Client: The target is the transcriptional regulator MraZ from Caenispirillum salinarum: MLALFTGTHTNKVDKKGRVSVPAPFRATLSAQGFEGAWLFPNFTGAQCIEGCGAEFMKKLAAKIEESADPFSETEDDYTSLVFAESQQVAFDPEGRIIIPKAFMEFAGITERASFVGTANRFQIWEPEAREAYMAEKRAARAKTPPRLSARPTEGGMA

The starting minibinder is: SIDNLSKKEQKILKKFIDVFKFLAGKEEDGKATKKELLTFLKNAAKFGLSKEQYKEMKKIIEAYFS

Predicted structure:
């Protein structure tokens, strides 16, 4: 089965943070071996929750392990914190999850949540915040179209 | 520059950048900017990084890009 997360689905969130996961997303998550999802905050500028299944989490764990020093017994908490702050949320019998309160507050979610597929994972947004974010991104692209040197002046580590 | 960092700090920063690139979808072609890494750190701190860990990583990032 081609296991992608696609489309946008908006569902109501109850007072406990419980929300129905869209049926196609549940099917993809279950096919990856867990009746639920892993959630973590978007760390790259969007105020949304990232959601994924077991395949993405295995790849993330492998990425962290690639730099492991077998003789270093000190915890490198800085990068492992990203992994450790992911929250495993299981489906209830009706296919719902409970979004942790800290994630609800981070994303500004209160009454509705949009599940947005991003192929190998998905995002959970407050719907109006997503529209504002997308509008902001469209306006920024219109003002700084790519030419020859459209990147920031700050240096980067390759 | 990398010369501003101890070898331990270089290893910590490299791993931090690698995870950022994976999460941002920049593994193949992207460079991590100072602003992006500080944003990544700030967001991580909201979820359980100690104040000491935050300050230490911030110093590492700033020393590298100074």

Consultant: All structures and binding effects here are computed predictions, not measurements.

Client: What do Ala32Val and Gln53Glu do? Binder Ala32 makes a backbone hydrogen bond with target Met157, while Gln53 hydrogen-bonds to target Asp77 and rests on Tyr78.

Consultant: Predicted binding is essentially unchanged, so the starting design remains the incumbent. Val32 has no lasting contact, and Glu53 keeps target Tyr78 but puts a negative charge beside Asp77. Neither original hydrogen bond seems essential.

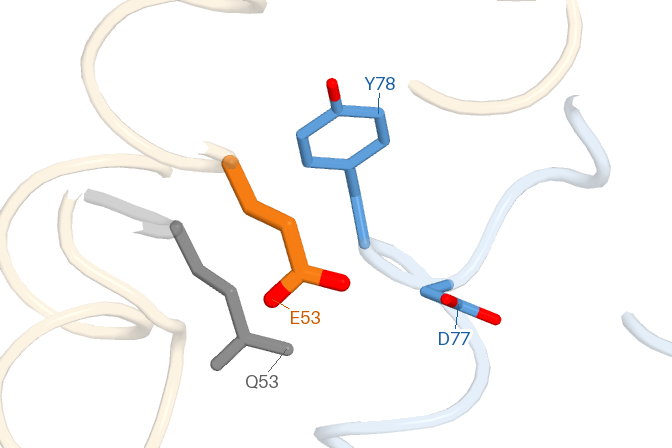
Gln53Glu beside target Asp77 and Tyr78, with the old side chain gray, the new one orange and target residues blue. Each close-up shows one of several predicted models, with close polar atoms joined by dashes; only those that persist from model to model count as bonds in the text.

Client: And Phe40Leu with Glu56Lys? Binder Phe40, in helix 2, lies against target Phe43; Glu56, in helix 3, hydrogen-bonds to target Tyr78.

Consultant: This variant is predicted to bind about as tightly, and the incumbent stays. Leu40 still meets target Phe43, and Lys56 forms a salt bridge with target Asp76. The binder shifts and loses contacts elsewhere, perhaps cancelling any gain.

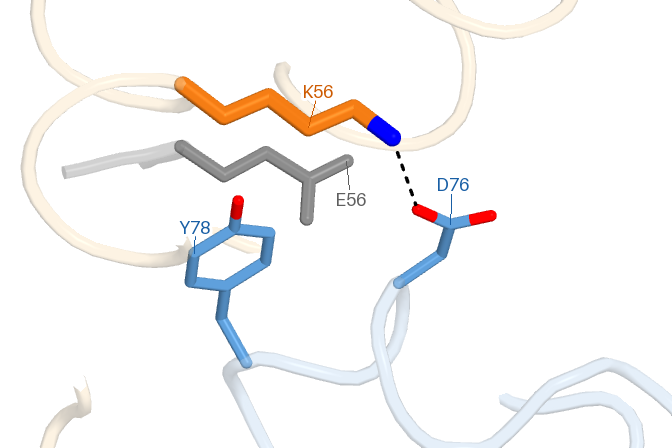
Glu56Lys with target Asp76 and Tyr78.

Client: What about Thr39Met and Tyr64Ile? Binder Thr39 grazes target Phe43 and Gly45, and Tyr64 leans on target Met157.

Consultant: Predicted binding holds level, so neither is kept. Met39 reaches target Thr44 and Gly45, while Ile64 lets go of Met157, possibly an even trade.

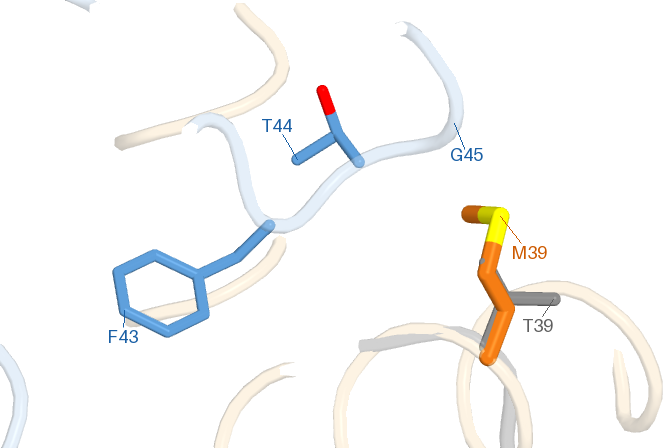
Thr39Met near target Phe43, Thr44 and Gly45.

Client: Suppose the changes are Lys31Asp and Phe40Pro. Binder Lys31, in a loop, touches Gly156 and Ala158 in the target's tail, and Phe40 touches target Phe43.

Consultant: No appreciable difference is predicted, and the incumbent stands. Asp31 loses the tail, while Pro40 still contacts target Phe43. The tail seems to offer little, and an aromatic ring at binder position 40 appears optional.

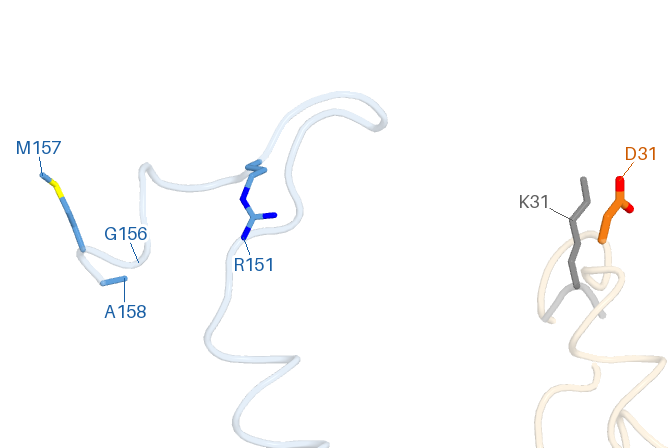
Lys31Asp near target Gly156, Met157 and Ala158.

Client: How do Leu23Trp and Phe47Leu fare? Binder Leu23, in helix 1, nestles against target Phe40, Phe56 and Val82, its backbone bonding to Arg121. Binder Phe47 contacts target Pro41, Glu85, Phe103 and Phe106.

Consultant: They are predicted to weaken binding greatly and are dropped. No reliable bound arrangement emerges, so the cause is uncertain. Tryptophan may overfill one hydrophobic site, or leucine may underfill the other.

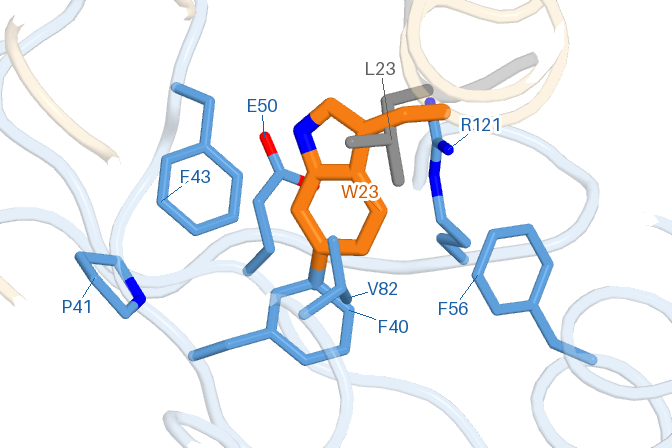
Leu23Trp with target Phe40, Phe56, Val82 and Arg121.

Client: What of Leu23Asp, at that same hydrophobic site, with Met57Val? Binder Met57 rests on target Tyr78.

Consultant: The variant is predicted to bind more weakly and is set aside. Its placement is again uncertain. Burying a carboxylate among nonpolar side chains is usually costly, though Val57 may contribute.

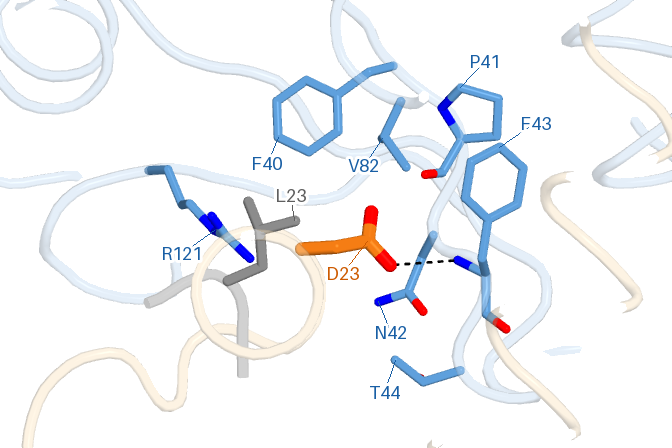
Leu23Asp with target Phe40, Val82 and Arg121.

Client: And Lys31Glu with Asn43Arg? Binder Lys31 touches the target's tail, and Asn43, in helix 2, touches target Phe43.

Consultant: This pair is predicted to bind far more tightly and becomes the incumbent. Arg43 hydrogen-bonds to the backbone of target Asn42, Gly45 and Ala46, and to Gln47, while lying against Phe43, Gly45 and Phe106. Arginine's reach and multiple hydrogen-bond donors suit a loop with exposed carbonyls. Glu31 makes no steady contact, so Arg43 is the likelier cause, although the two are not separated.

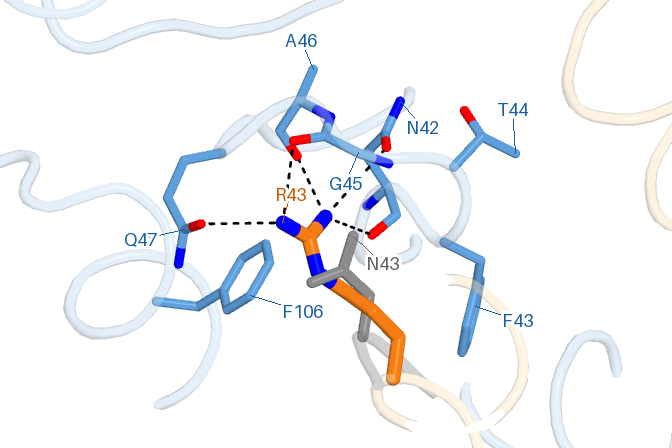
Asn43Arg with the target loop from Asn42 to Gln47, and Phe106.

Client: From there, what do Phe22Leu and Phe40Met do? Binder Phe22 covers target Phe56, Lys59, Leu60 and Lys63; binder Phe40 now touches target Phe43 and Val82.

Consultant: They leave predicted binding much the same and are not adopted. Leu22 retains the same partners, and Met40 keeps target Phe43 but not Val82. Nonaromatic hydrophobic side chains seem adequate at both positions.

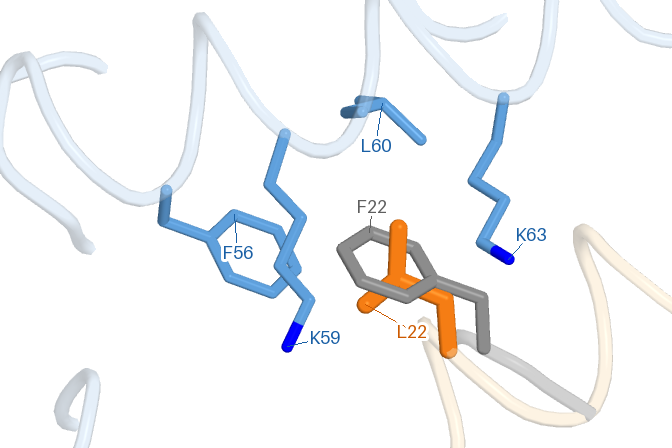
Phe22Leu against target Phe56, Lys59, Leu60 and Lys63.

Client: What about Arg43Ala with Met57Val? Binder Arg43 bonds to the target loop around Gly45, and Met57 sits on target Tyr78.

Consultant: Much weaker binding is predicted, so the incumbent stays. Ala43 touches only target Phe43 and the binder shifts, while Val57 still reaches Tyr78. The missing hydrogen bonds are the most plausible explanation.

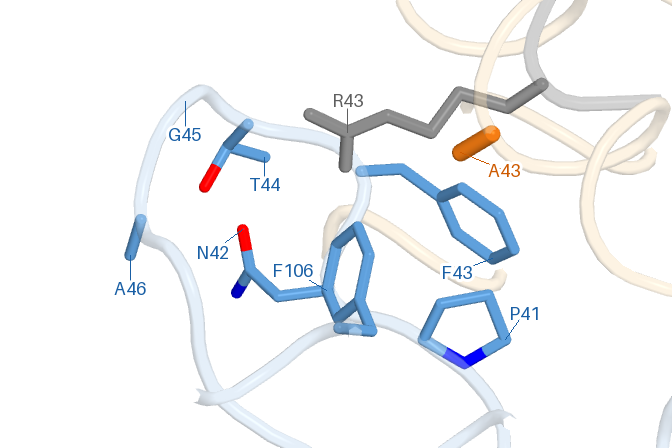
Arg43Ala with target Asn42, Phe43, Gly45, Ala46 and Phe106.

Client: How about Gly25Ser and Ala44Ile? Binder Gly25, just past helix 1, brushes target Arg121, and Ala44 sits against target Leu81.

Consultant: These are predicted to weaken binding sharply and are discarded. The variant finds no dependable placement. Isoleucine may crowd a tight spot, or the binder's loop may need glycine's flexibility.

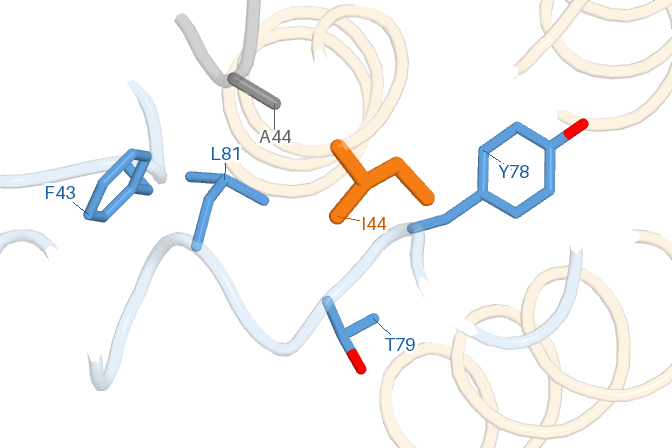
Ala44Ile laid onto the earlier design's pose, near target Phe43, Tyr78, Thr79 and Leu81.

Client: And Asp18Asn with Val19Phe, both in helix 1? Binder Asp18 skims target Lys63, and Val19 contacts target Thr79.

Consultant: The prediction is comparable binding, leaving the incumbent in place. Asn18 has no steady partner, while Phe19 spreads across target Leu60, Tyr78, Thr79 and Val82. Binder Ile12 and Lys15 lose contacts, which may offset the added packing.

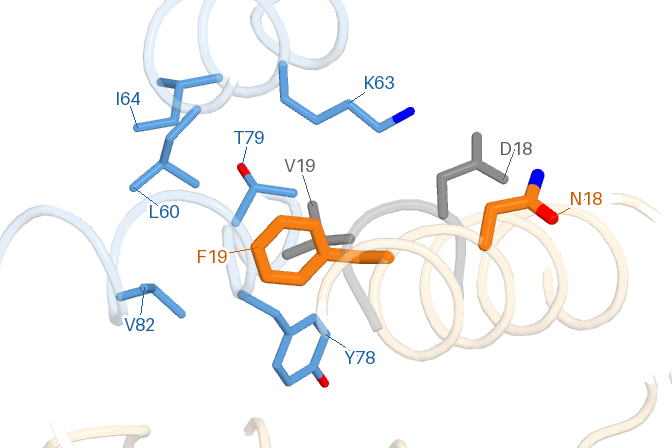
Val19Phe and Asp18Asn near target Leu60, Lys63, Tyr78, Thr79 and Val82.

Client: What happens with Asp18Leu and Phe20Ala? Binder Asp18 is just within reach of target Lys63, and Phe20 lies on target Thr44.

Consultant: The variant is predicted to bind far more weakly and is not kept. Leu18 settles against target Lys63, but Ala20 loses contact. The binder shifts, with Phe16 and Val19 leaving target Tyr78 and Thr79. Phe20's bulk may help seat helix 1, though Leu18 could also be responsible.

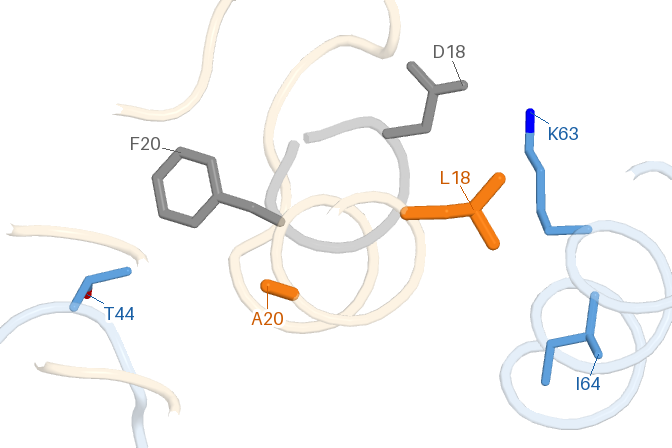
Asp18Leu and Phe20Ala with target Thr44, Lys63 and Ile64.

Client: What about Phe22Leu with Lys35Glu? Binder Phe22 covers target Phe56, Lys59, Leu60 and Lys63, while Lys35, in helix 2, has no regular target contact.

Consultant: Together they are predicted to strengthen binding, and both enter the incumbent. Leu22 keeps those partners except Lys63, and Glu35 also lacks a steady contact. The contacts do not explain the gain. Phe22Leu makes no predicted difference alongside Phe40Met, so it cannot simply take the credit.

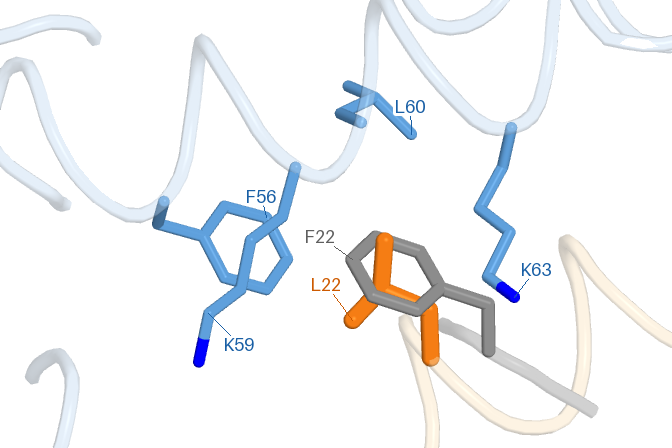
Phe22Leu beside target Phe56, Lys59, Leu60 and Lys63.

Client: And Gln53Phe with Glu56Leu, in helix 3? Binder Gln53 rests on target Tyr78, and Glu56 hydrogen-bonds to it.

Consultant: They are predicted to weaken binding substantially, so the incumbent holds. Phe53 touches target Thr74, Asp77 and Tyr78, but Leu56 loses contact. This acidic stretch of the target may prefer polar neighbors. Lysine at binder position 56 appears tolerated, so losing that particular hydrogen bond is unlikely to be the whole reason.

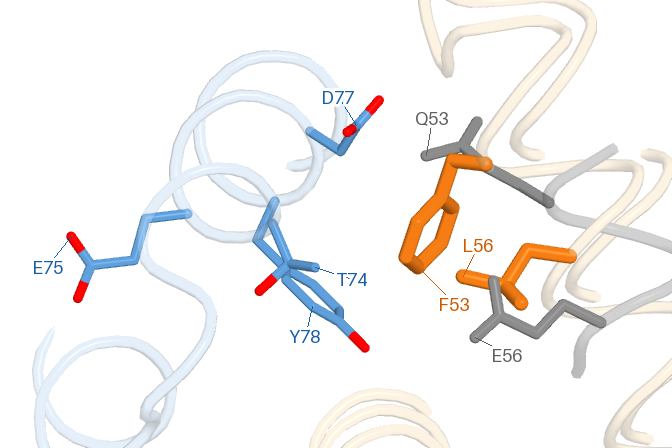
Gln53Phe and Glu56Leu near target Thr74, Glu75, Asp77 and Tyr78.

Client: How do Glu31Asp and Leu49Gly compare? Binder Glu31 has no steady partner; Leu49, in the loop after helix 2, contacts target Tyr78 and Leu81.

Consultant: Binding is predicted to be weaker, and neither is retained. Asp31 stays free, Gly49 hardly reaches either target residue, and binder Ile12, Ala44 and Glu56 lose their contacts there too. Removing leucine probably leaves a gap in this hydrophobic patch.

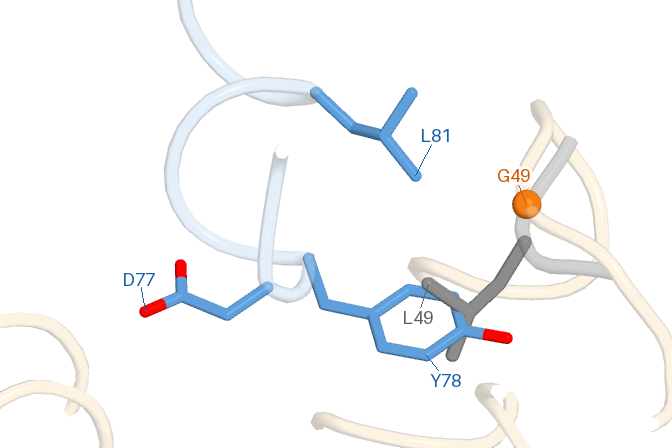
Leu49Gly with target Asp77, Tyr78 and Leu81.

Client: What of Asp18Glu and Phe40Ile? In the incumbent, binder Asp18 sits near the like-charged target Glu66, and binder Phe40 touches target Phe43 and Val82.

Consultant: This variant is predicted to bind more weakly and is passed over. Glu18 gains a salt bridge with target Lys63, while Ile40 touches target Phe43 and Thr44, and binder Phe20 leaves Thr44. That rearrangement may be the cost. Position 40 accepts leucine, proline and methionine in other variants, so losing the ring is not a sufficient explanation.

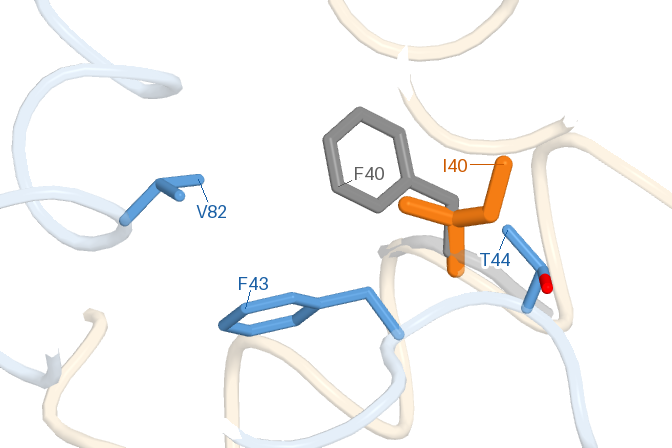
Phe40Ile with target Phe43, Thr44 and Val82.

Client: And Glu31Gln with Arg43His? Binder Glu31 has no lasting contact, while Arg43 bonds to the backbone of target Asn42, Gly45 and Ala46.

Consultant: The pair is predicted to bind much more weakly, and the incumbent remains. Gln31 stays free, and His43 touches target Phe43 and Gly45 without those hydrogen bonds. Histidine is probably too short to stand in for arginine.

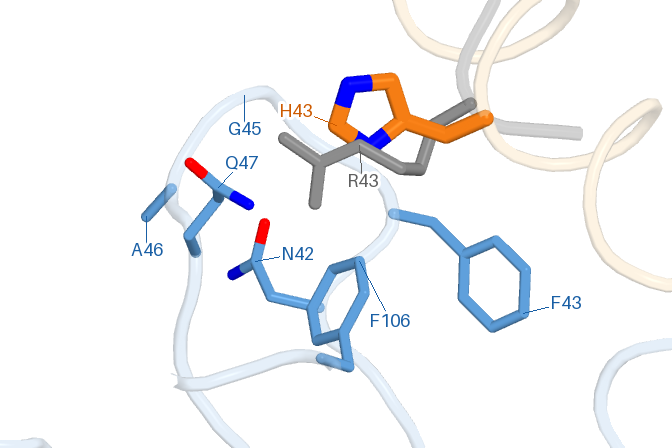
Arg43His with target Asn42, Phe43, Gly45, Ala46 and Phe106.

Client: What about Lys11Thr with Leu23Asp? Binder Lys11 grazes target Ser67, and Leu23 sits among target Phe40, Phe56 and Val82.

Consultant: A large loss of binding is predicted, so both are dropped. No trustworthy placement emerges. Both Leu23Asp variants share that problem, suggesting that this site tolerates charge poorly.

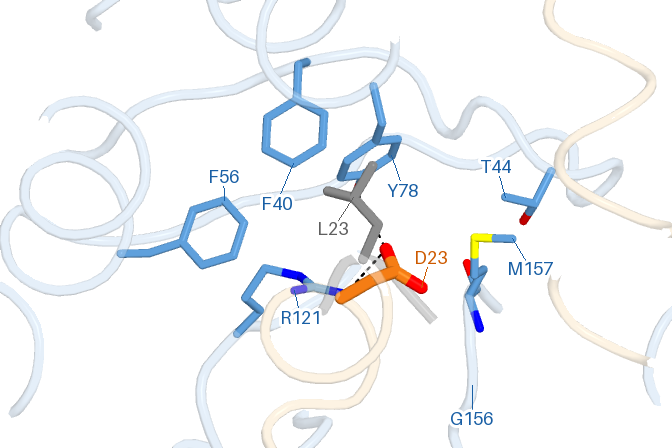
Leu23Asp with target Phe40, Phe56 and Arg121.

Client: Which design comes out best overall?

Consultant: The one carrying Phe22Leu, Lys31Glu, Lys35Glu and Asn43Arg, predicted to bind far more tightly than the start: SIDNLSKKEQKILKKFIDVFKLLAGKEEDGEATKEELLTFLKRAAKFGLSKEQYKEMKKIIEAYFS

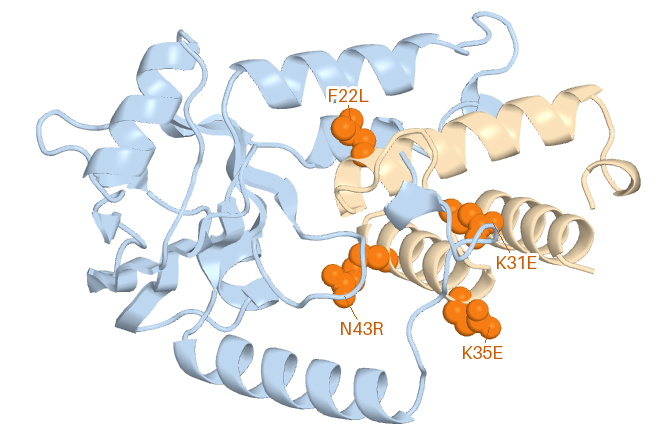
The final complex, with the target pale blue, the binder pale orange and side chains that differ from the start as orange spheres.

Client: What does this target want from a binder?

Consultant: With changes made in pairs, each position's role is an inference. The predictions most clearly favor arginine at binder position 43, bonding to the backbone of target Asn42, Gly45 and Ala46. They also favor hydrophobic side chains of fitting size: Leu23 against target Phe40, Phe56 and Val82, Phe20 on target Thr44, Phe47 by target Pro41 and Phe106, and small Ala44 with Leu49 around target Leu81 and Tyr78.

Binder position 22 takes leucine or phenylalanine, position 40 accepts several nonpolar residues, and contacts with the target's tail look dispensable. The predictions argue against shortening Arg43, putting charge or extra bulk at 23, enlarging Ala44, stripping the side chain from 20 or 49, and making 53 and 56 both hydrophobic beside the target's acidic stretch.